# Side-chain replacements in a minibinder against a HIT domain-containing protein

## The target surface

The binder covered a surface of the HIT domain-containing protein made up of a largely hydrophobic strand, one face of a helix and neighbouring histidine-bearing loops.

Target sequence: MGTLGAGPEEEILSPVLGQAPTHFLVVPKAHISSVAGVDESNQATVGHIFTVIAKLCKELELDSYRVVSNIGDQAGQSVPHLHFHVLSGRDMTWPPG

Starting binder, 81 residues: SNSSSSSSNDLLIILANAGSEEEAKKIVEIVKELIEEEKKEGKKPDAYDVDFEDGKVVIRPSNPDDDLEKAVKNMKEKLSQ

Binder strand 1 paired with the target strand at H23, helix 1 lay along target V52 to L60, and helix 2 covered target L25, V27, V79, H81 and H83. All structures and binding effects were computed, not measured. Each mutant was made from the best design so far, termed the parent sequence, and all replacements were in the binder.

## The N-terminal loop and helix 2

With the starting sequence as the baseline, L11V with L12I kept predicted affinity about level. Both loop leucines had only grazed the target. Binder V11 now rested on target H48 and I49, and binder I12 made a backbone hydrogen bond to target V27, but these contacts brought no evident advantage, and the pair was not kept.

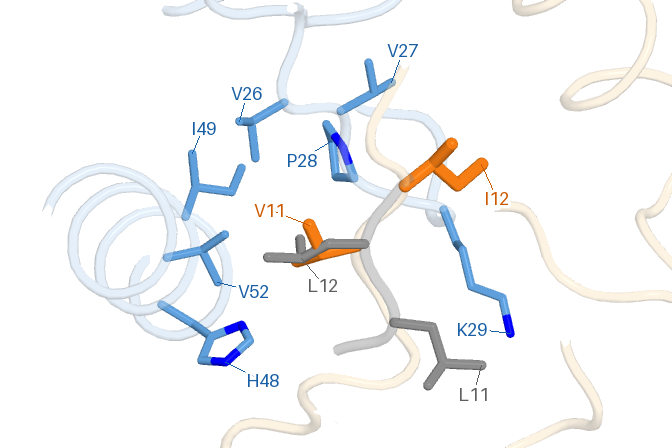
L11V and L12I near target V27, K29, H48 and I49, with old side chains gray, new ones orange and target residues blue. Dashes in these pictures mark polar contacts in a single prediction; the description keeps to bonds found in a majority of the models.

The binder bearing S3N, L12Q, E23D and L68V was predicted to engage the target less tightly than the parent sequence. It could not be placed reliably, so its contacts were unknown. Of the original residues, only L68 had made firm contact, with target K29, and shortening it may have contributed.

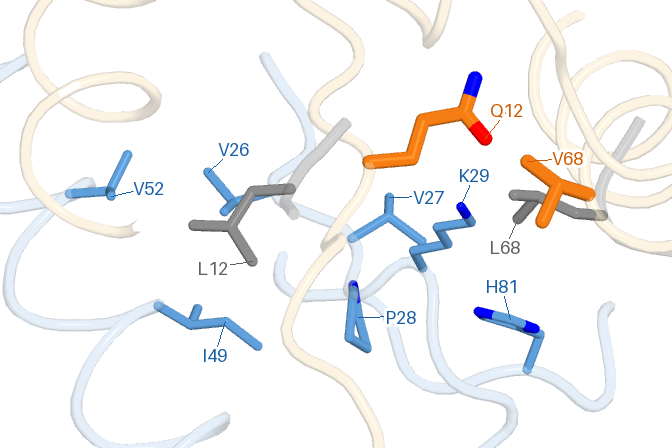
L12Q and L68V, laid onto the parent pose, near target V26, V27, K29 and H81.

For the D67E mutant, the modelled interface bound far better. The aspartate in helix 2 had no lasting partner, whereas the glutamate lay against target H31 and hydrogen-bonded to target H81. One extra methylene probably brought the carboxylate within reach of these histidines. D67E was carried forward, although binder E33 now sat near the like-charged target E59.

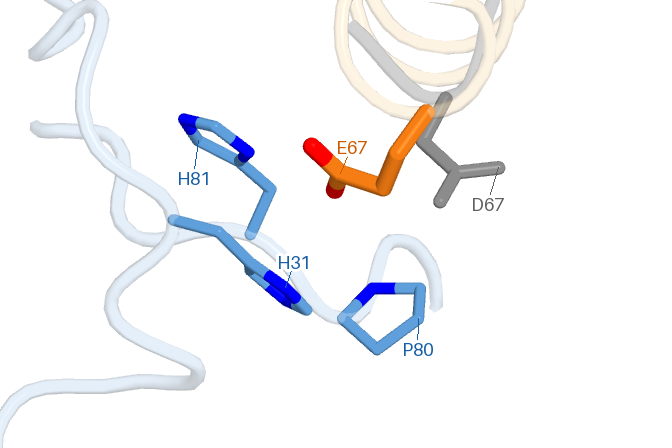
D67E beside target H31, P80 and H81.

Relative to this parent sequence, K78L with L79M greatly lowered predicted affinity. In helix 2, L78 could not make the lysine's hydrogen bond to target S78, while M79 stayed on target H23 and L25. The binder shifted, and its D46 lost a salt bridge to target K29. Losing both polar links may explain the result.

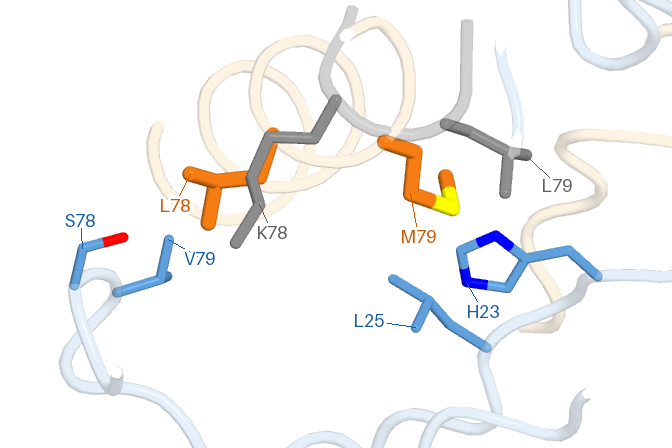
K78L and L79M near target H23, L25, S78 and V79, with the old binder laid onto the new pose.

The binder bearing A16K, L34I, E67N and L68I was expected to engage the target far less tightly than its parent. In strand 1, A16 had rested on target F24, whereas K16 met target H23 and L25 in a shifted pose. Binder I34 retained the leucine's partners, but N67 and I68 let go of target H31, H81 and K29. The loss at position 67 was a plausible contributor, given the effect of D67E alone.

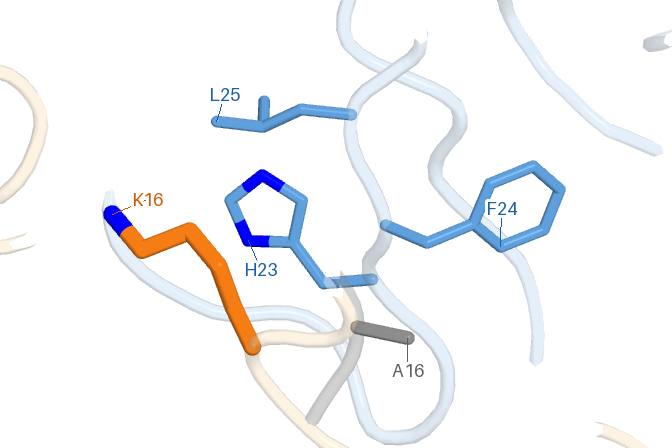
A16K beside target H23, F24 and L25.

## Strand 1 and its flanking contacts

For the mutant with N17K and V31L, the computed interface bound far worse. Binder K17 preserved the backbone hydrogen bond to target H23, and L31 in helix 1 pressed on target L56, which the valine had only skimmed. These contacts did not explain the decline.

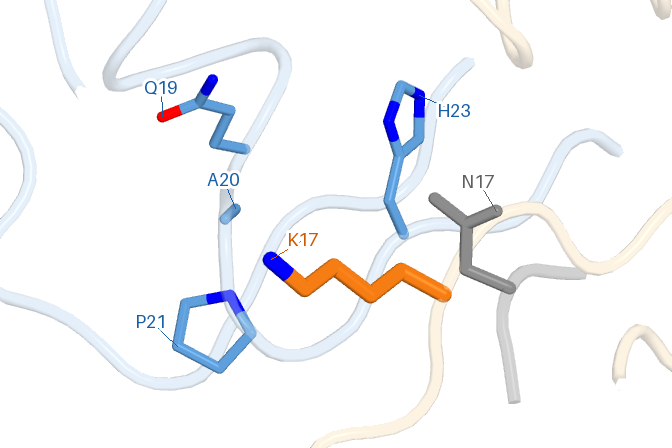
N17K near target Q19, A20, P21 and H23.

Against the parent sequence, L11F lowered predicted affinity. The loop leucine had brushed target K29, and the phenylalanine made only glancing contact with target V27, P28, K29 and H48. In this loop sequence, the larger ring apparently found nowhere to settle.

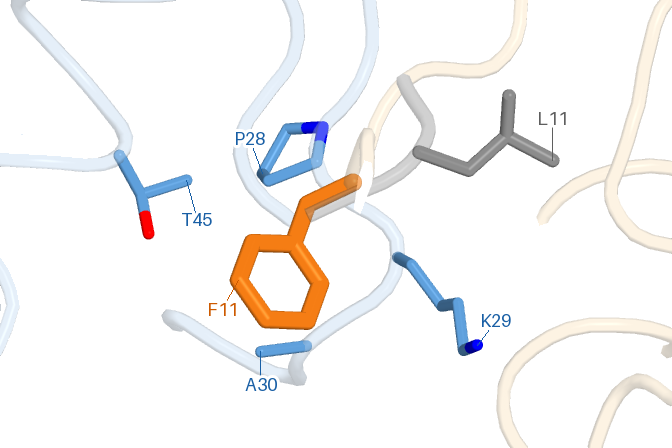
L11F near target P28, K29, A30 and T45.

The binder bearing N74D and S80P was predicted to hold the target far less tightly than its parent. Binder D74 drew closer to target V79, and P80 reached target G18 and Q19, where the serine had no partner. Despite these additions, proline, which lacks a backbone amide hydrogen, may have distorted the end of helix 2 and prompted the accompanying shift in pose.

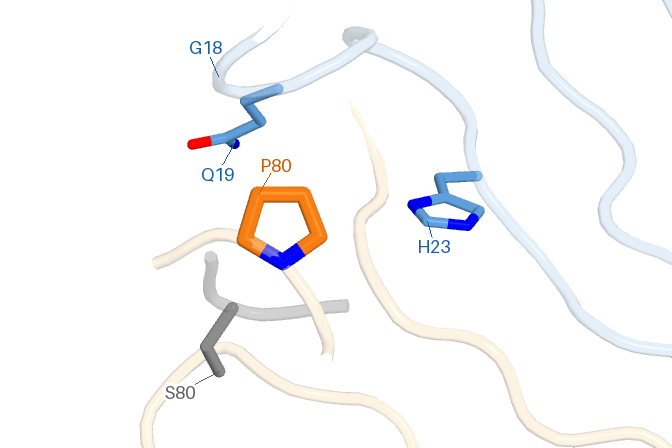
S80P near target G18, Q19 and H23, with the old binder laid onto the new pose.

For the mutant combining A16K, N17I, E67N and L68I, modelled binding was far worse, and no dependable pose emerged. The original residues had contacted target F24 and H23 from strand 1, and target H31, H81 and K29 from helix 2. Disturbing both regions at once was probably costly, but no single replacement could be blamed.

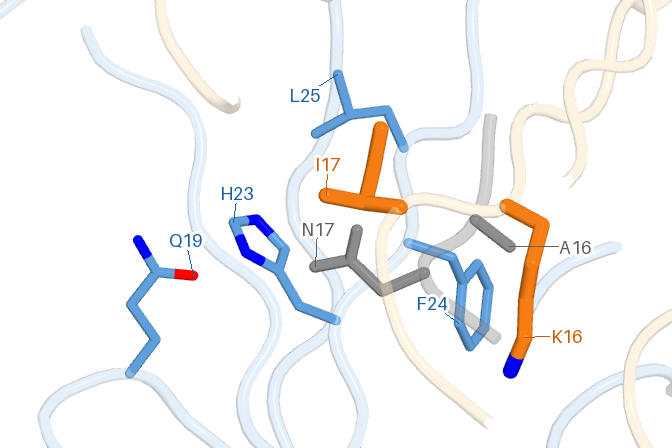
A16K and N17I, laid onto the parent pose, near target H23, F24 and L25.

With the parent sequence as the baseline, L34A with Q81S sharply lowered computed affinity. Binder L34 had leaned from helix 1 onto target K55 and L56, whereas alanine reached neither, and the binder moved. Position 81 was free of the target in both forms, so lost hydrophobic bulk at position 34 was the likelier cause.

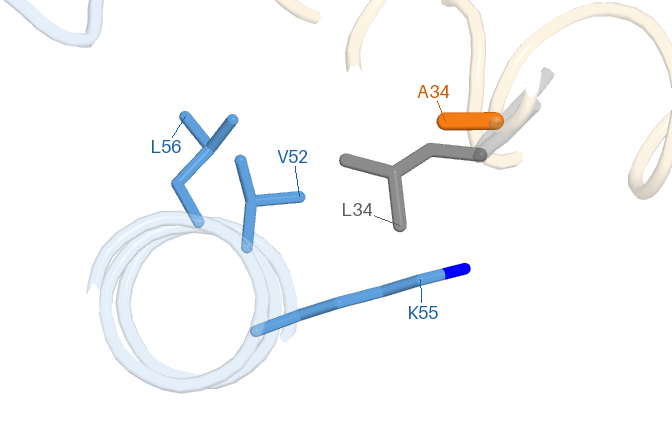
L34A opposite target V52, K55 and L56.

The binder bearing I14M was predicted to engage the target far less tightly than the parent sequence. The isoleucine had sat on target V26. Methionine instead contacted target L25 and paired with its backbone, while binder P61 left target K29. This suggested a slip in strand register, which the β-branched isoleucine, well suited to strands, may have prevented.

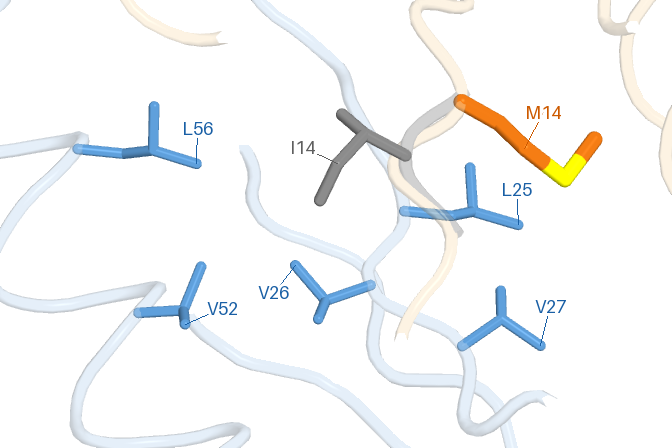
I14M near target L25, V26, V52 and L56.

For the mutant with I14W and E38S, the predicted interface bound far worse. Binder I14 had contacted target V26, and binder E38 had hydrogen-bonded to target H48. Tryptophan may have been too bulky and serine too short for these roles, although the mutant's placement was too uncertain to tell.

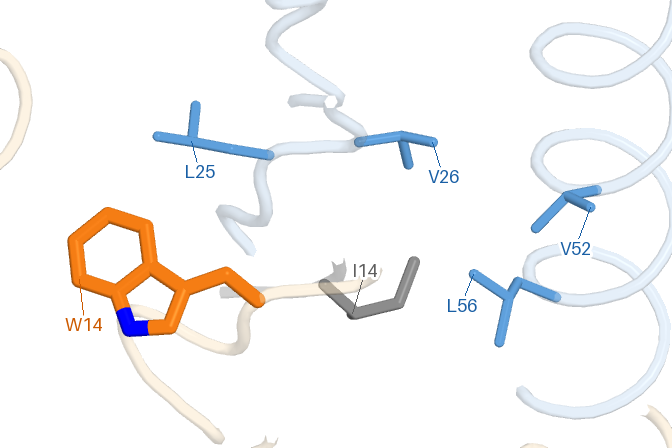
I14W, laid onto the parent pose, among target L25, V26, V52 and L56.

## The charged face of helix 1

Compared with the parent sequence, N17K with E33K raised predicted affinity. Binder K17 again kept the backbone bond to target H23. Binder K33 had no stable partner, but its introduction removed a negative charge from beside target E59, so relief of repulsion was a likely, though not isolated, cause. Both replacements were carried forward. The result also cast suspicion on V31L in the earlier N17K mutant.

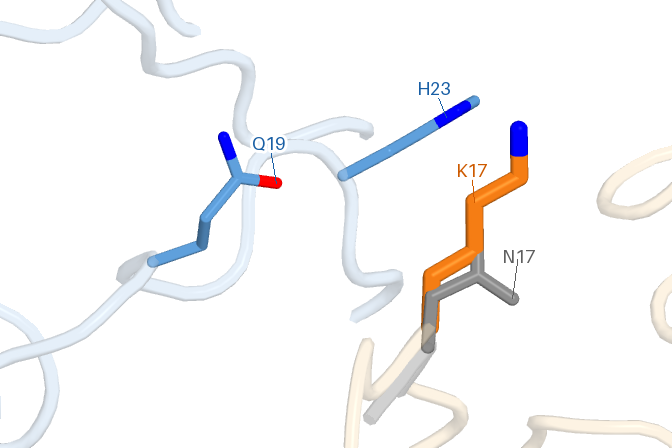
N17K beside target Q19 and H23.

The binder bearing L15M, E23Q, E37K and D46Q was expected to engage the target far less tightly than the updated parent. Binder M15 and Q23 kept their predecessors' contacts, but K37 and Q46 lost the salt bridges to target K55 and K29, respectively. Packing on target F24 and V26 also diminished. Leaving the two target lysines without their acidic partners probably contributed.

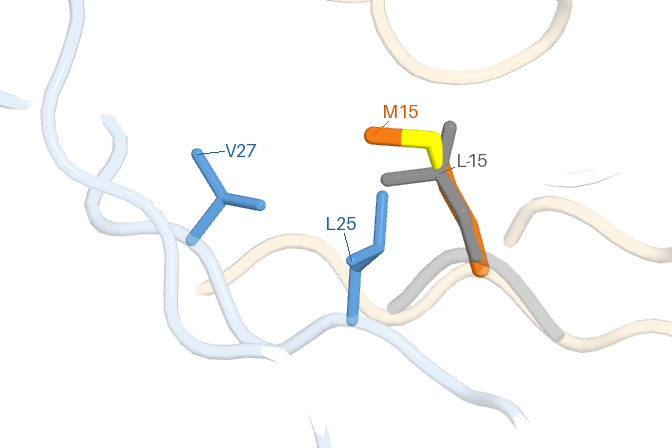
L15M beside target L25 and V27.

For the E38D mutant, the modelled interface bound far worse. The charge was unchanged, but the hydrogen bond to target H48 disappeared, presumably because aspartate fell short. The binder repositioned, its L12 leaving target V26 and P28 and its I13 leaving target V27. New contacts with target T22 and K29 evidently did not compensate.

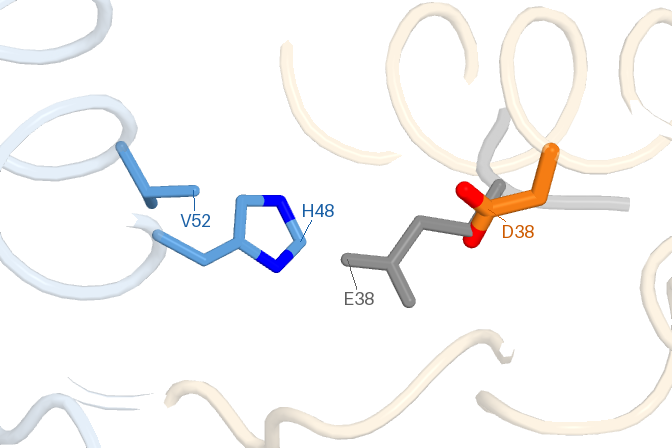
E38D near target H48 and V52.

## Hydrophobic patches on either side of the target strand

With the parent sequence as the baseline, S5G, L11F, L12P and K78I together greatly raised predicted affinity. Binder F11 now lay on target V52, and P12 kept the leucine's contacts with target V26, I49 and V52. Proline may have shaped the loop to seat the ring, which had been unfavorable alone. Binder I78 exchanged the lysine's glancing contacts for packing against target V79 and H83, while position 5 stayed clear of the target. All four were carried forward, their separate contributions unresolved.

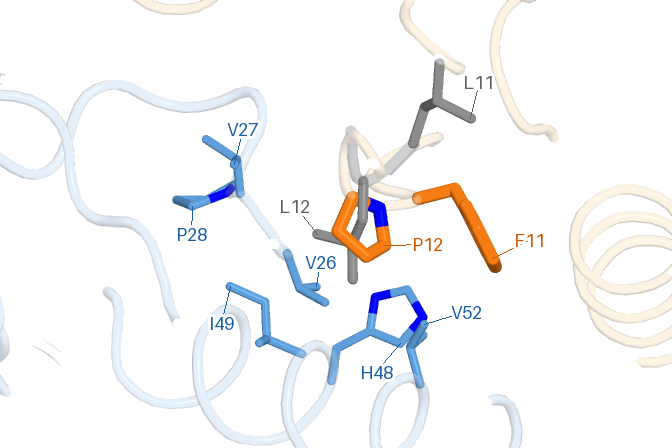
L11F and L12P near target V26, H48, I49 and V52.

The binder bearing F11Y, L15M, M75Y and I78Y was predicted to engage the target far less tightly than this parent. Binder Y11 and M15 kept the same partners. Binder Y75 added a hydrogen bond to the backbone of target H81, but binder E67 lost its hold on that histidine, and Y78 moved from target V79 and H83 to H85. The two tyrosines may have crowded this face of helix 2.

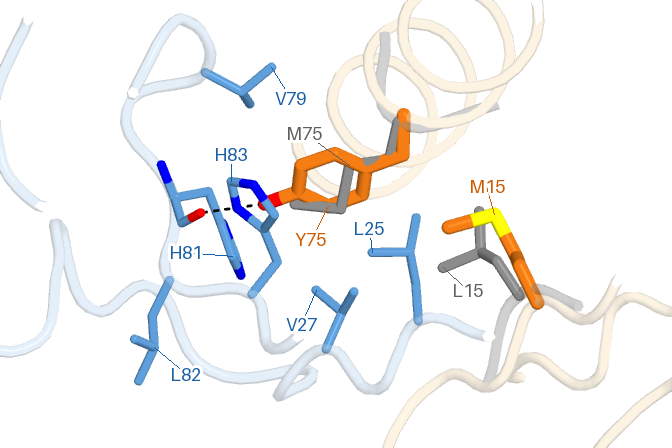
M75Y and L15M near target L25, V27, V79, H81 and H83.

For the mutant with P12L and K17I, the computed interface bound far worse. Binder I17 maintained the backbone bond to target H23, and L12 regained target P28 and H48, yet binder F11 came off target V52. This supported the idea that proline positioned the ring, although helix 1 also lost some packing and a cost from K17I could not be excluded.

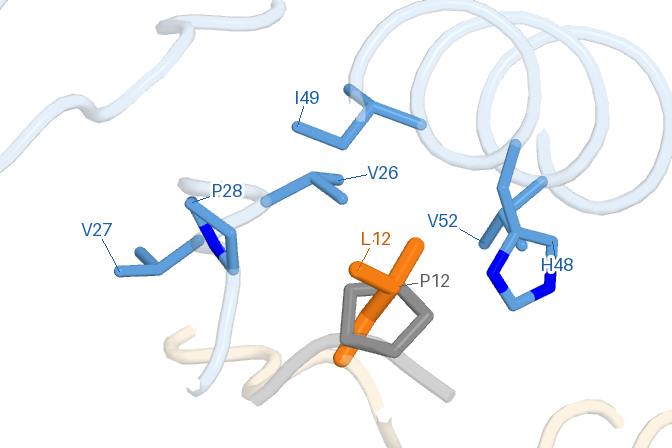
P12L near target V26, P28, H48, I49 and V52.

Relative to the parent sequence, N63K with M75F left predicted affinity near baseline. Binder position 63 remained away from the target, and F75 covered the same target residues as methionine (L25, V27, V79, H81 and H83), although binder I78 lost target H83. The site appeared to accept a phenyl ring without benefit, and the pair was not kept.

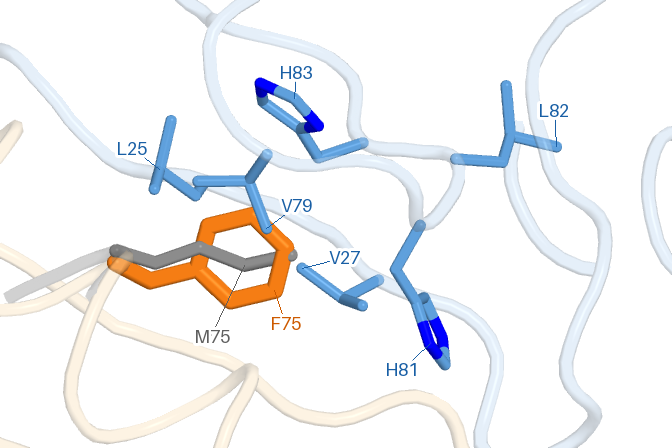
M75F among target L25, V27, V79, H81 and H83.

## The whole interface

The best design carried S5G, L11F, L12P, N17K, E33K, D67E and K78I. It was predicted to bind far better than the starting binder, through a confidently modelled interface.

Final sequence: SNSSGSSSNDFPIILAKAGSEEEAKKIVEIVKKLIEEEKKEGKKPDAYDVDFEDGKVVIRPSNPDDELEKAVKNMKEILSQ

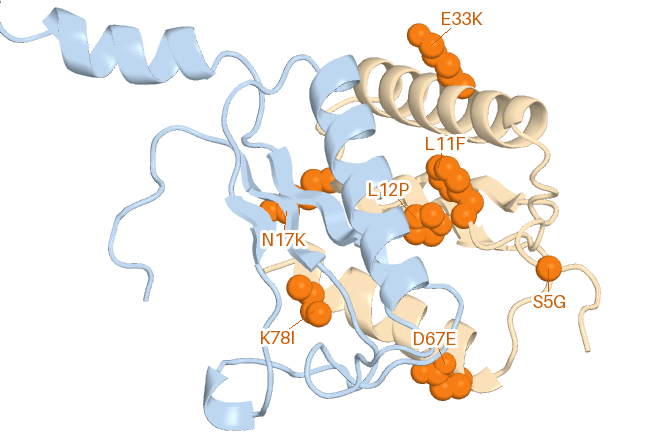
The final complex, with the target pale blue, the binder pale orange and side chains that differ from the start as orange spheres.

The predictions favored a binder strand paired through positions 13, 15 and 17 with the backbone of target V27, L25 and H23, with isoleucine at 14 and a small residue at 16. Hydrophobic side chains flanked it. On one side, binder F11 together with P12 met target V26, I49 and V52, while binder I30 and L34 lay along the target helix. On the other, binder M75 (or phenylalanine), I78 and L79 covered the patch around target L25, V79 and H83.

At the rim, the predictions favored polar side chains of suitable length and charge: glutamate at binder 38 for target H48 and at 67 for target H31 and H81, aspartate at 46 for target K29, and lysine at 33 opposite target E59. They disfavored shortening either glutamate, methionine at 14, and phenylalanine at 11 beside leucine at 12. Less certainly, because the evidence came from combined replacements, they also disfavored tryptophan at 14, alanine at 34, removal of the acids facing target lysines, tyrosines at 75 and 78, and proline at 80.